Scientist: The target is an anti-sigma factor antagonist from Streptomyces, or possibly one domain of it: MSEDLEVTVTSVDDVRVLRVCGEFDADEAETLAQPLAAPLDGTVLGVVVDLSRVTFADSSFLHTLIEAHRRHLAAGVPFVLAEPHFTVRRLLDLTDTARFFTVAPTTTAALEKVRGTCSDGHHVR

Our starting design is a 64-residue minibinder: MPREEYMKTPEGQLQDRRDAAMMAGDSYESLIESGAPRAGIEFYRDVSRETSRAYFTAAREMAA

Backbone model:
């Protein structure tokens, strides 16, 4: 069986969680880009992308993540990569781009990072 | 050669570095032209710098 890319979107306490599974290449760009382009109105506290099940990725995948990250920066919305699979981490390392993302070792840790940022940014402080 | 197999070769990895650097540079210029927020422009400037360095370093080593 071929391993097509799948993206599942859920919400956890107003944090949008995208779980990405399978192989990514240029033919799959819209499958990932579409959910990443979803509106970032005031009801979305942050976005977490779970990359633990991405089994192949190239520069087109990196393109998609960098552009999504830029869009979230522009909107002031936290954007966290969770548990990147070895193949994703390798790509980030060879391009020297890992330092530009917020990366967490698990989806739970990523959710905590988003909530911490939101609490600091939206209350009396 | 299948794309996945090619991307594991030194030539494919160099291409991944080049494509990343070109996209970052193009995005940086596009954000400047569109008047994007300063934080986004500075982000892509920094990404462009690092991806270009990674590409040129690897390209020099392959040419040696």
């Amino acid at each position: 069986m071929s391993e097509d890319l799948e993206v599942t979107v859920t919400s956890v306490d107003d944090v949008r969680v995208l779980r990405v599974c399978g192989e990514f290449d240029a033919d799959e760009a819209e499958t990932l880009a579409q959910p990443l382009a979803a509106p970032l109105d005031g009801t979305v506290l942050g976005v977490v992308v779970d990359l633990s099940r991405v089994t192949f990725a190239d520069s087109s995948f990196l393109h998609t993540l960098i552009e999504a990250h830029r869009r979230h920066l522009a909107a002031g919305v936290p954007f966290v990569l969770a548990e990147p699979h070895f193949t994703v981490r390798r790509l980030l390392d060879l391009t020297d781009t890992a330092r530009f993302f917020t990366v967490a070792p698990t989806t739970t840790a990523a959710l905590e990072k988003v909530r911490g940022t939101c609490s600091d940014g939206h209350h009396v402080r | 050669m299948p794309r996945e197999e090619y991307m594991k070769t030194p030539e494919g990895q160099l291409q991944d570095r080049r494509d990343a650097a070109m996209m970052a540079g193009d995005s940086y210029e596009s954000l400047i032209e569109s008047g994007a927020p300063r934080a986004g422009i500075e982000f892509y400037r920094d990404v462009s710098r690092e991806t270009s360095r990674a590409y040129f370093t690897a390209a020099r080593e392959m040419a040696a």

What is the site like?

Colleague: It is mostly helical, with hydrophobic target residues such as F56, I66, L94 and F100 lying among charged ones such as E23, R70, D96 and R99. Every structure and binding effect we discuss is predicted by computation, not measured.

Scientist: Would swapping the binder's V to I at position 47 be worthwhile?

Colleague: No, predicted binding declines sharply. V47, on helix 3, rests against the target's F100, whereas the isoleucine variant yields no reliable pose. The extra methyl group may be hard to accommodate in this design, but no contacts are available to confirm that.

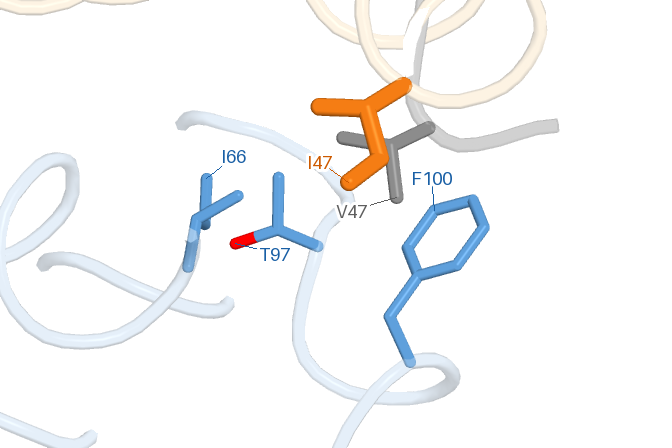
V to I at position 47, with the old side chain gray, the new one orange, and target residues I66, T97 and F100 blue. These views use one predicted model apiece and draw its polar contacts as dashes; the discussion ignores those that don't recur across predictions.

Scientist: Does E to S at position 50 favour binding or disfavour it?

Colleague: The prediction strongly favours it, and this becomes the working design. On helix 3, E50 forms a salt bridge with the target's R99 but lies near its negative D96. Serine hydrogen-bonds to R99 and keeps the contact with target F100, so it probably relieves repulsion while preserving useful partners.

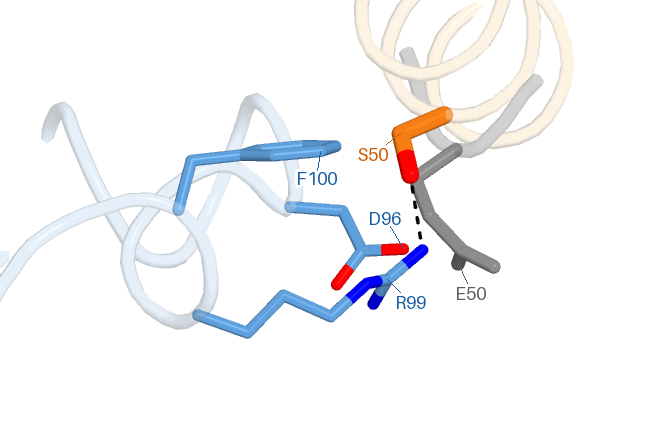
E to S at position 50, with target D96, R99 and F100.

Scientist: How does D to V at position 16, with G to D at position 40, look for binding?

Colleague: Promising: predicted binding improves, and both swaps are carried forward. On helix 2, V16 gives up aspartate's contacts with target D58 and L91, and bonds to target S59 through its own backbone. On helix 3, D40 forms a salt bridge with target R70, which glycine only grazed. The binder's R3 also trades target D58 for E23 and D25, while its E4 pairs with target R90. Neither swap can be credited alone.

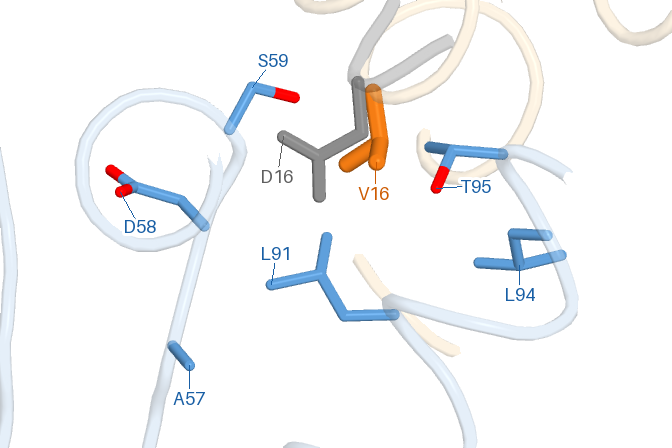
D to V at position 16, with target D58, S59 and L91.

Scientist: Which direction does binding move with D to G at position 40 and V to A at position 47?

Colleague: Steeply downward, in the prediction. Glycine loses the bridge to target R70, and alanine keeps target F100 but no longer reaches I66. The pose shifts too. Trimming both side chains may leave helix 3 poorly anchored.

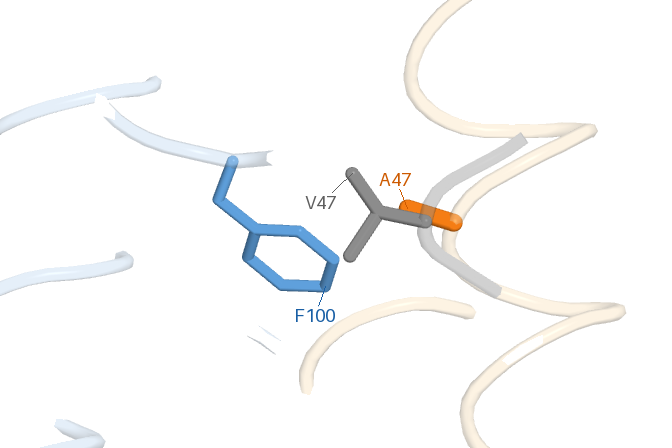
V to A at position 47 beside target F100, with the old binder laid onto the new pose.

Scientist: If we adopted D to E at position 46 and V to I at position 47, would they be worth keeping?

Colleague: Not especially; computed binding barely changes. Position 46 still touches target F100, and position 47 still meets I66 and F100. Isoleucine is tolerated here, unlike in the starting design, so its effect seems to depend on the surrounding sequence.

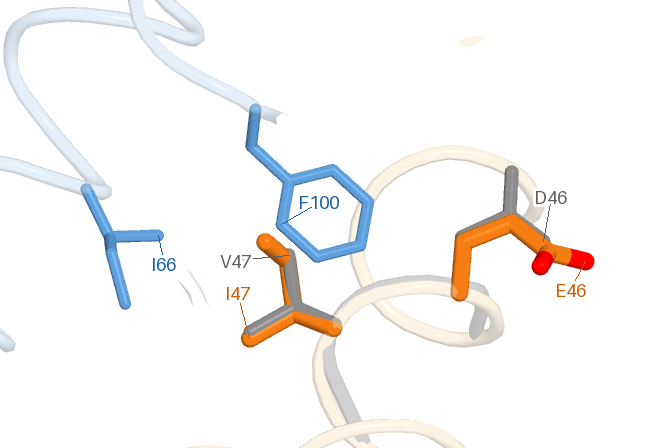
D to E at position 46 and V to I at position 47, with target I66 and F100.

Scientist: Do R to L at position 17 and V to Y at position 47 favour binding?

Colleague: They are predicted to disfavour it. On helix 2, leucine touches target L94 and T95 but loses arginine's hydrogen bond to the L94 backbone. Tyrosine leaves target F100, lying against L62, H63, I66 and T97 and hydrogen-bonding to H63. Either loss might outweigh the new contacts.

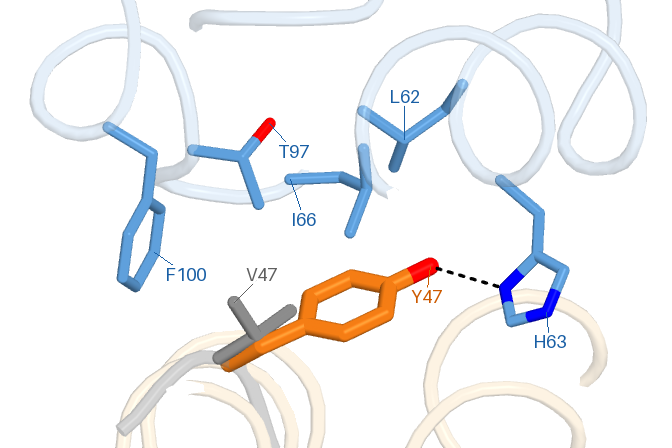
V to Y at position 47, with target L62, H63, I66, T97 and F100.

Scientist: How does V to L at position 16, plus E to R at position 29, look?

Colleague: Unremarkable, with modelled binding about the same. The longer leucine reaches target D58 and L91 and retains the backbone bond to S59, though the binder's E4 leaves target R90 and nears the like-charged E23. Position 29, also on helix 2, has no lasting target contact with either charge.

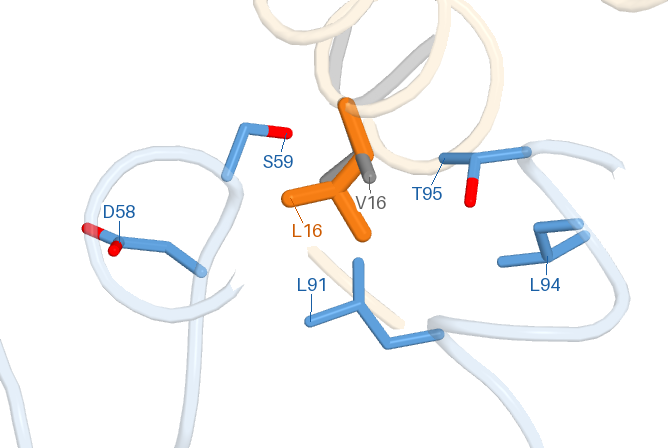
V to L at position 16, with target D58, S59 and L91.

Scientist: Which way does binding move with Y to N at position 44?

Colleague: Nowhere much; the prediction stays flat. This helix 3 tyrosine lies against target I66 and R70 and hydrogen-bonds to E67. Asparagine loses I66 but bonds to both E67 and R70. The binder's D40 loses its salt bridge, while its S27 and L31 pick up target E67 and R70 respectively, perhaps compensating.

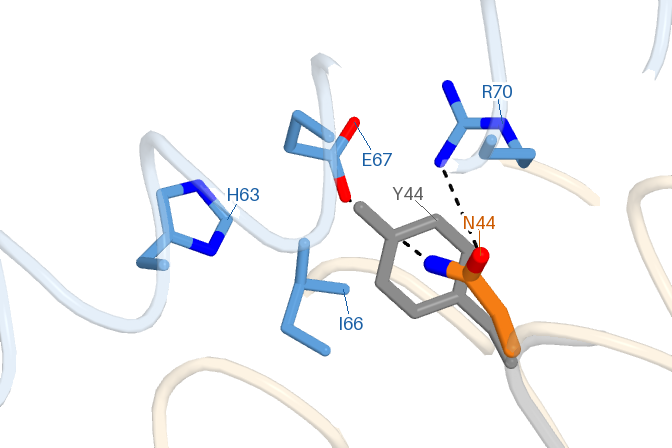
Y to N at position 44, with target I66, E67 and R70.

Scientist: Would R to I at position 3 and A to L at position 54 be worth adopting?

Colleague: No, expected binding falls a long way. On helix 1, isoleucine still touches target F56 but cannot replace arginine's salt bridges with E23 and D25. On helix 3, leucine meets target T95 as alanine did, while the binder's D46 loses target F100. Lost charge pairing, added bulk or both could be responsible.

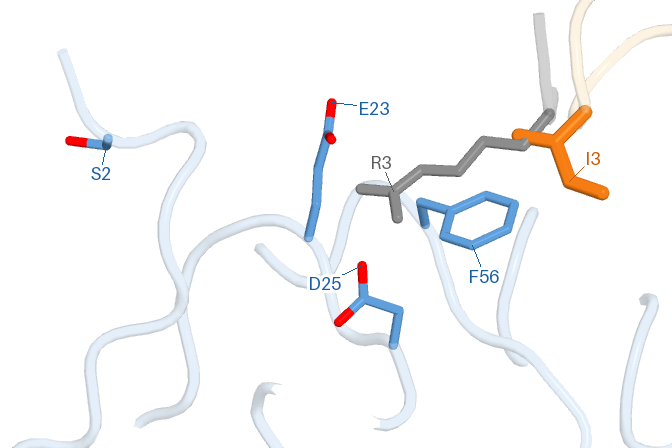
R to I at position 3, with target E23, D25 and F56.

Scientist: Does M to W at position 7 favour binding or disfavour it?

Colleague: It disfavours predicted binding. This helix 1 methionine sits against target F56 and R90. Tryptophan adds T87 and L91, while the binder's E4 loses its bridge to R90. The rigid ring may fit less comfortably than flexible methionine, despite touching more of the target.

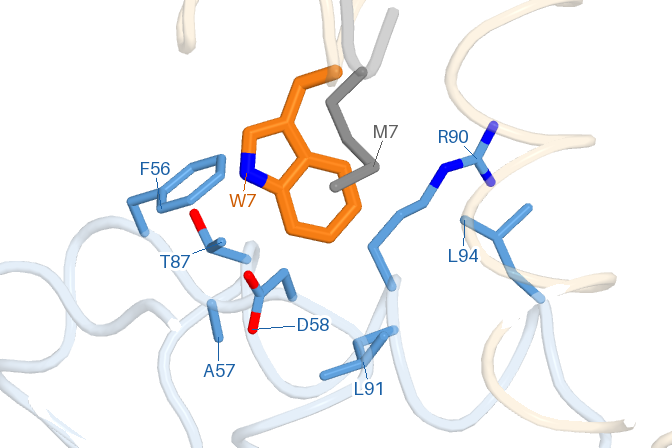
M to W at position 7, with target F56, T87, R90 and L91.

Scientist: How does Q to L at position 13 look?

Colleague: Unremarkable: computed binding is essentially unchanged. Either side chain reaches target L94 from helix 2. The binder's M7 loses target F56, and E4 again loses its bridge, which suggests that bridge alone doesn't explain the tryptophan result.

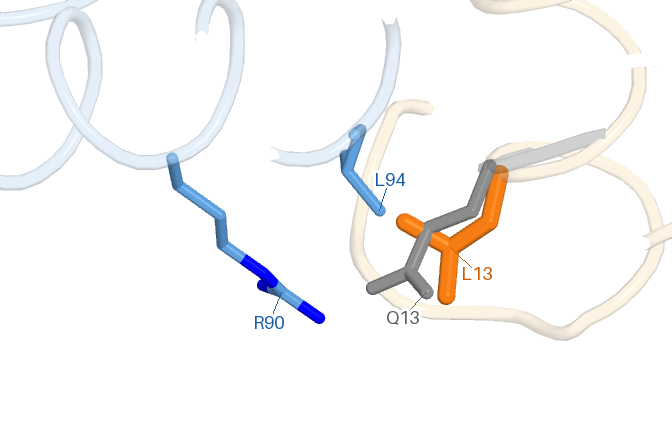
Q to L at position 13, with target R90 and L94.

Scientist: Where does binding go with S to I at position 50 and T to N at position 51?

Colleague: Far downward, by prediction, with no dependable pose. In the working design, S50 hydrogen-bonds to target R99 and touches F100, while the neighbouring T51 only brushes target T95 and T97. Isoleucine is bulkier and lacks serine's hydroxyl, a plausible cause, but the asparagine could also contribute.

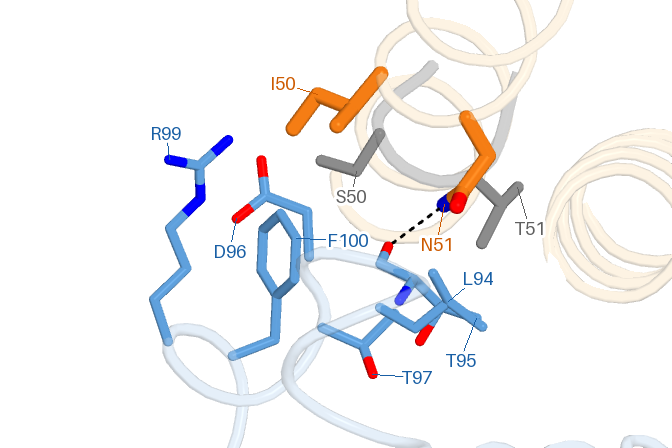
S to I at position 50 and T to N at position 51, with target T95, T97, R99 and F100.

Scientist: Would E to R at both positions 4 and 33 be worth keeping?

Colleague: Not especially; predicted binding hardly moves. On helix 1, R4 exchanges glutamate's bridge with target R90 for one with E23, touches F56 and bonds to the T55 backbone. The binder's R3 switches from target E23 and D25 to D58, so charge pairs mostly seem to be reshuffled. Position 33, on helix 2, makes no persistent contact either way.

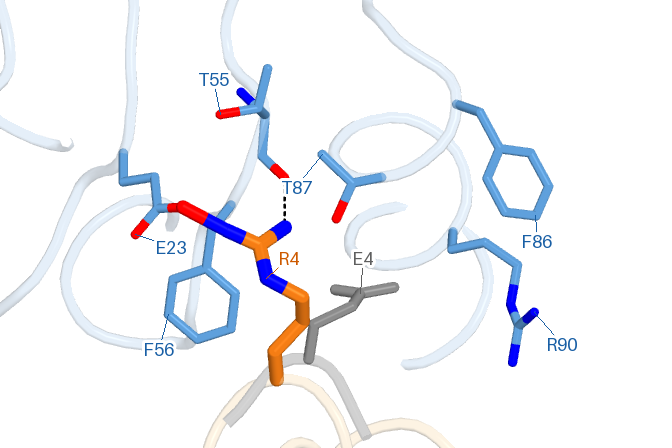
E to R at position 4, with target E23, T55, F56 and R90.

Scientist: Do E to R at position 29 and D to E at position 46 favour binding or disfavour it?

Colleague: Neither, it seems from the prediction. Position 29 still doesn't engage the target steadily, and the longer acid at position 46 keeps the same charge and the same contact with target F100.

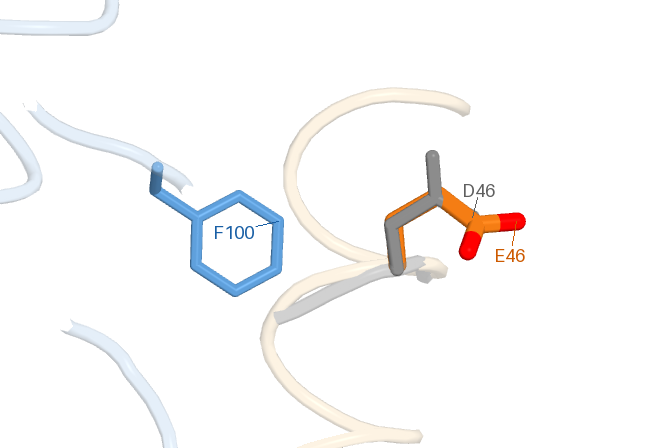
D to E at position 46, with target F100.

Scientist: How does Y to L at position 44 look for binding?

Colleague: Unremarkable, with modelled binding about level. Leucine keeps target I66 but loses R70 and the hydrogen bond to E67. Among other adjustments, the binder's L31 reaches target R70 and its F43 trades target L73 for F100. The tyrosine ring appears dispensable.

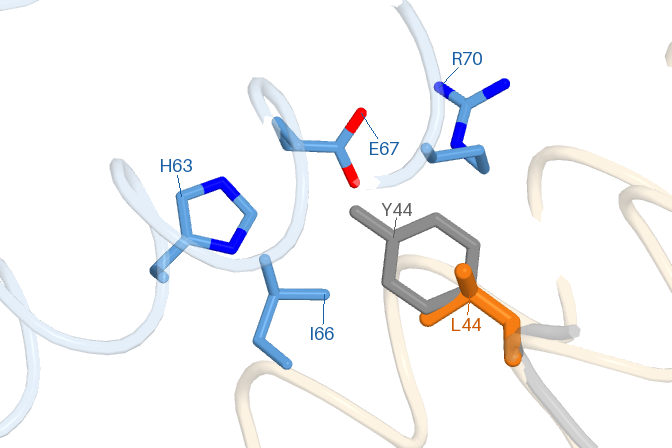
Y to L at position 44, with target I66, E67 and R70.

Scientist: Which direction does binding move with E to R at position 4 alone?

Colleague: It is predicted to stay flat. Arginine again replaces the target R90 bridge with contacts to E23, T55 and F56. The binder's R3 loses E23, while its Q13 bonds to R90. The adjacent arginines may be competing for the same acid.

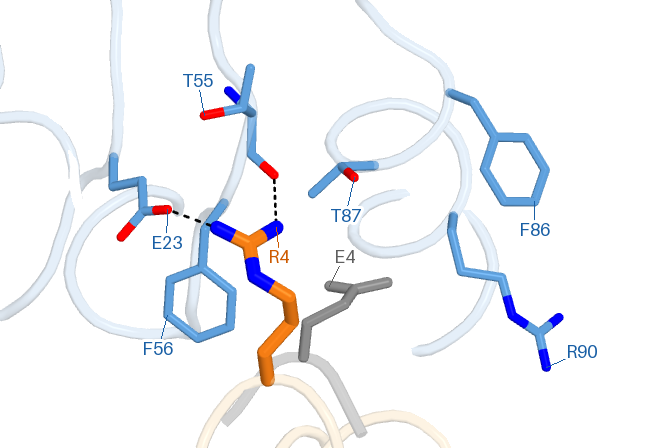
E to R at position 4, with target E23, T55, F56 and R90.

Scientist: Would a variant with R to K at position 3 and D to Q at position 19 be worth keeping?

Colleague: Not especially; expected binding barely changes. Lysine preserves the bridges to target E23 and D25 and the contact with F56, suggesting that either positive side chain serves. Position 19, on helix 2, only skims target S59 before and after.

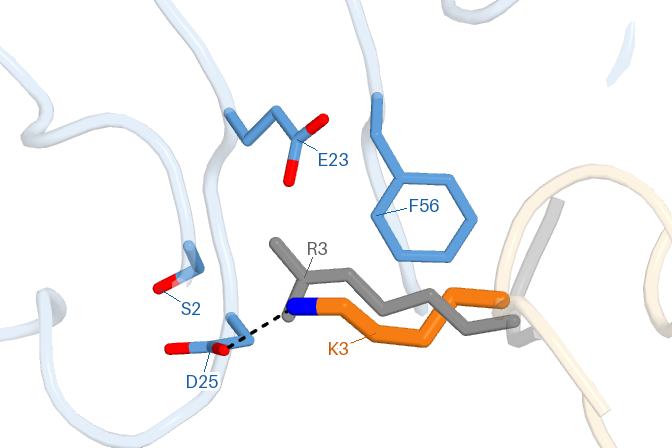
R to K at position 3, with target E23, D25 and F56.

Scientist: Which design comes out best overall?

Colleague: The working design carrying E to S at position 50, D to V at position 16 and G to D at position 40. It has a confidently modelled interface and is predicted to bind far better than the start: MPREEYMKTPEGQLQVRRDAAMMAGDSYESLIESGAPRADIEFYRDVSRSTSRAYFTAAREMAA

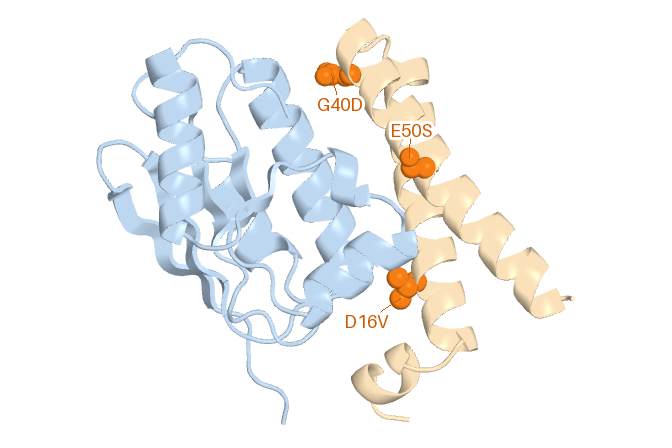
The whole final complex, with the target pale blue, the binder pale orange, and side chains that differ from the start as orange spheres.

Scientist: So what does this target want from a binder?

Colleague: Most clearly, the predictions favour small, polar serine at binder position 50, bonding to target R99 without placing a negative charge near D96. They favour valine at position 47 against target I66 and F100, a positive side chain at position 3 facing E23 and D25, and methionine over tryptophan at position 7. Valine or leucine at position 16 does well alongside aspartate at position 40, which faces target R70. The binder's R17, A20, M23 and F43 also line the interface, though no variant isolates their roles.

Binder positions 4, 13, 19, 29, 33, 44 and 46 tolerate the swaps tried without a predicted gain. Be wary of resizing position 47, removing the charge at position 3, or adding bulk at positions 7, 50 and 54, remembering that much of that evidence comes from paired swaps. Here the predictions favour matching size and charge over simply touching more of the target.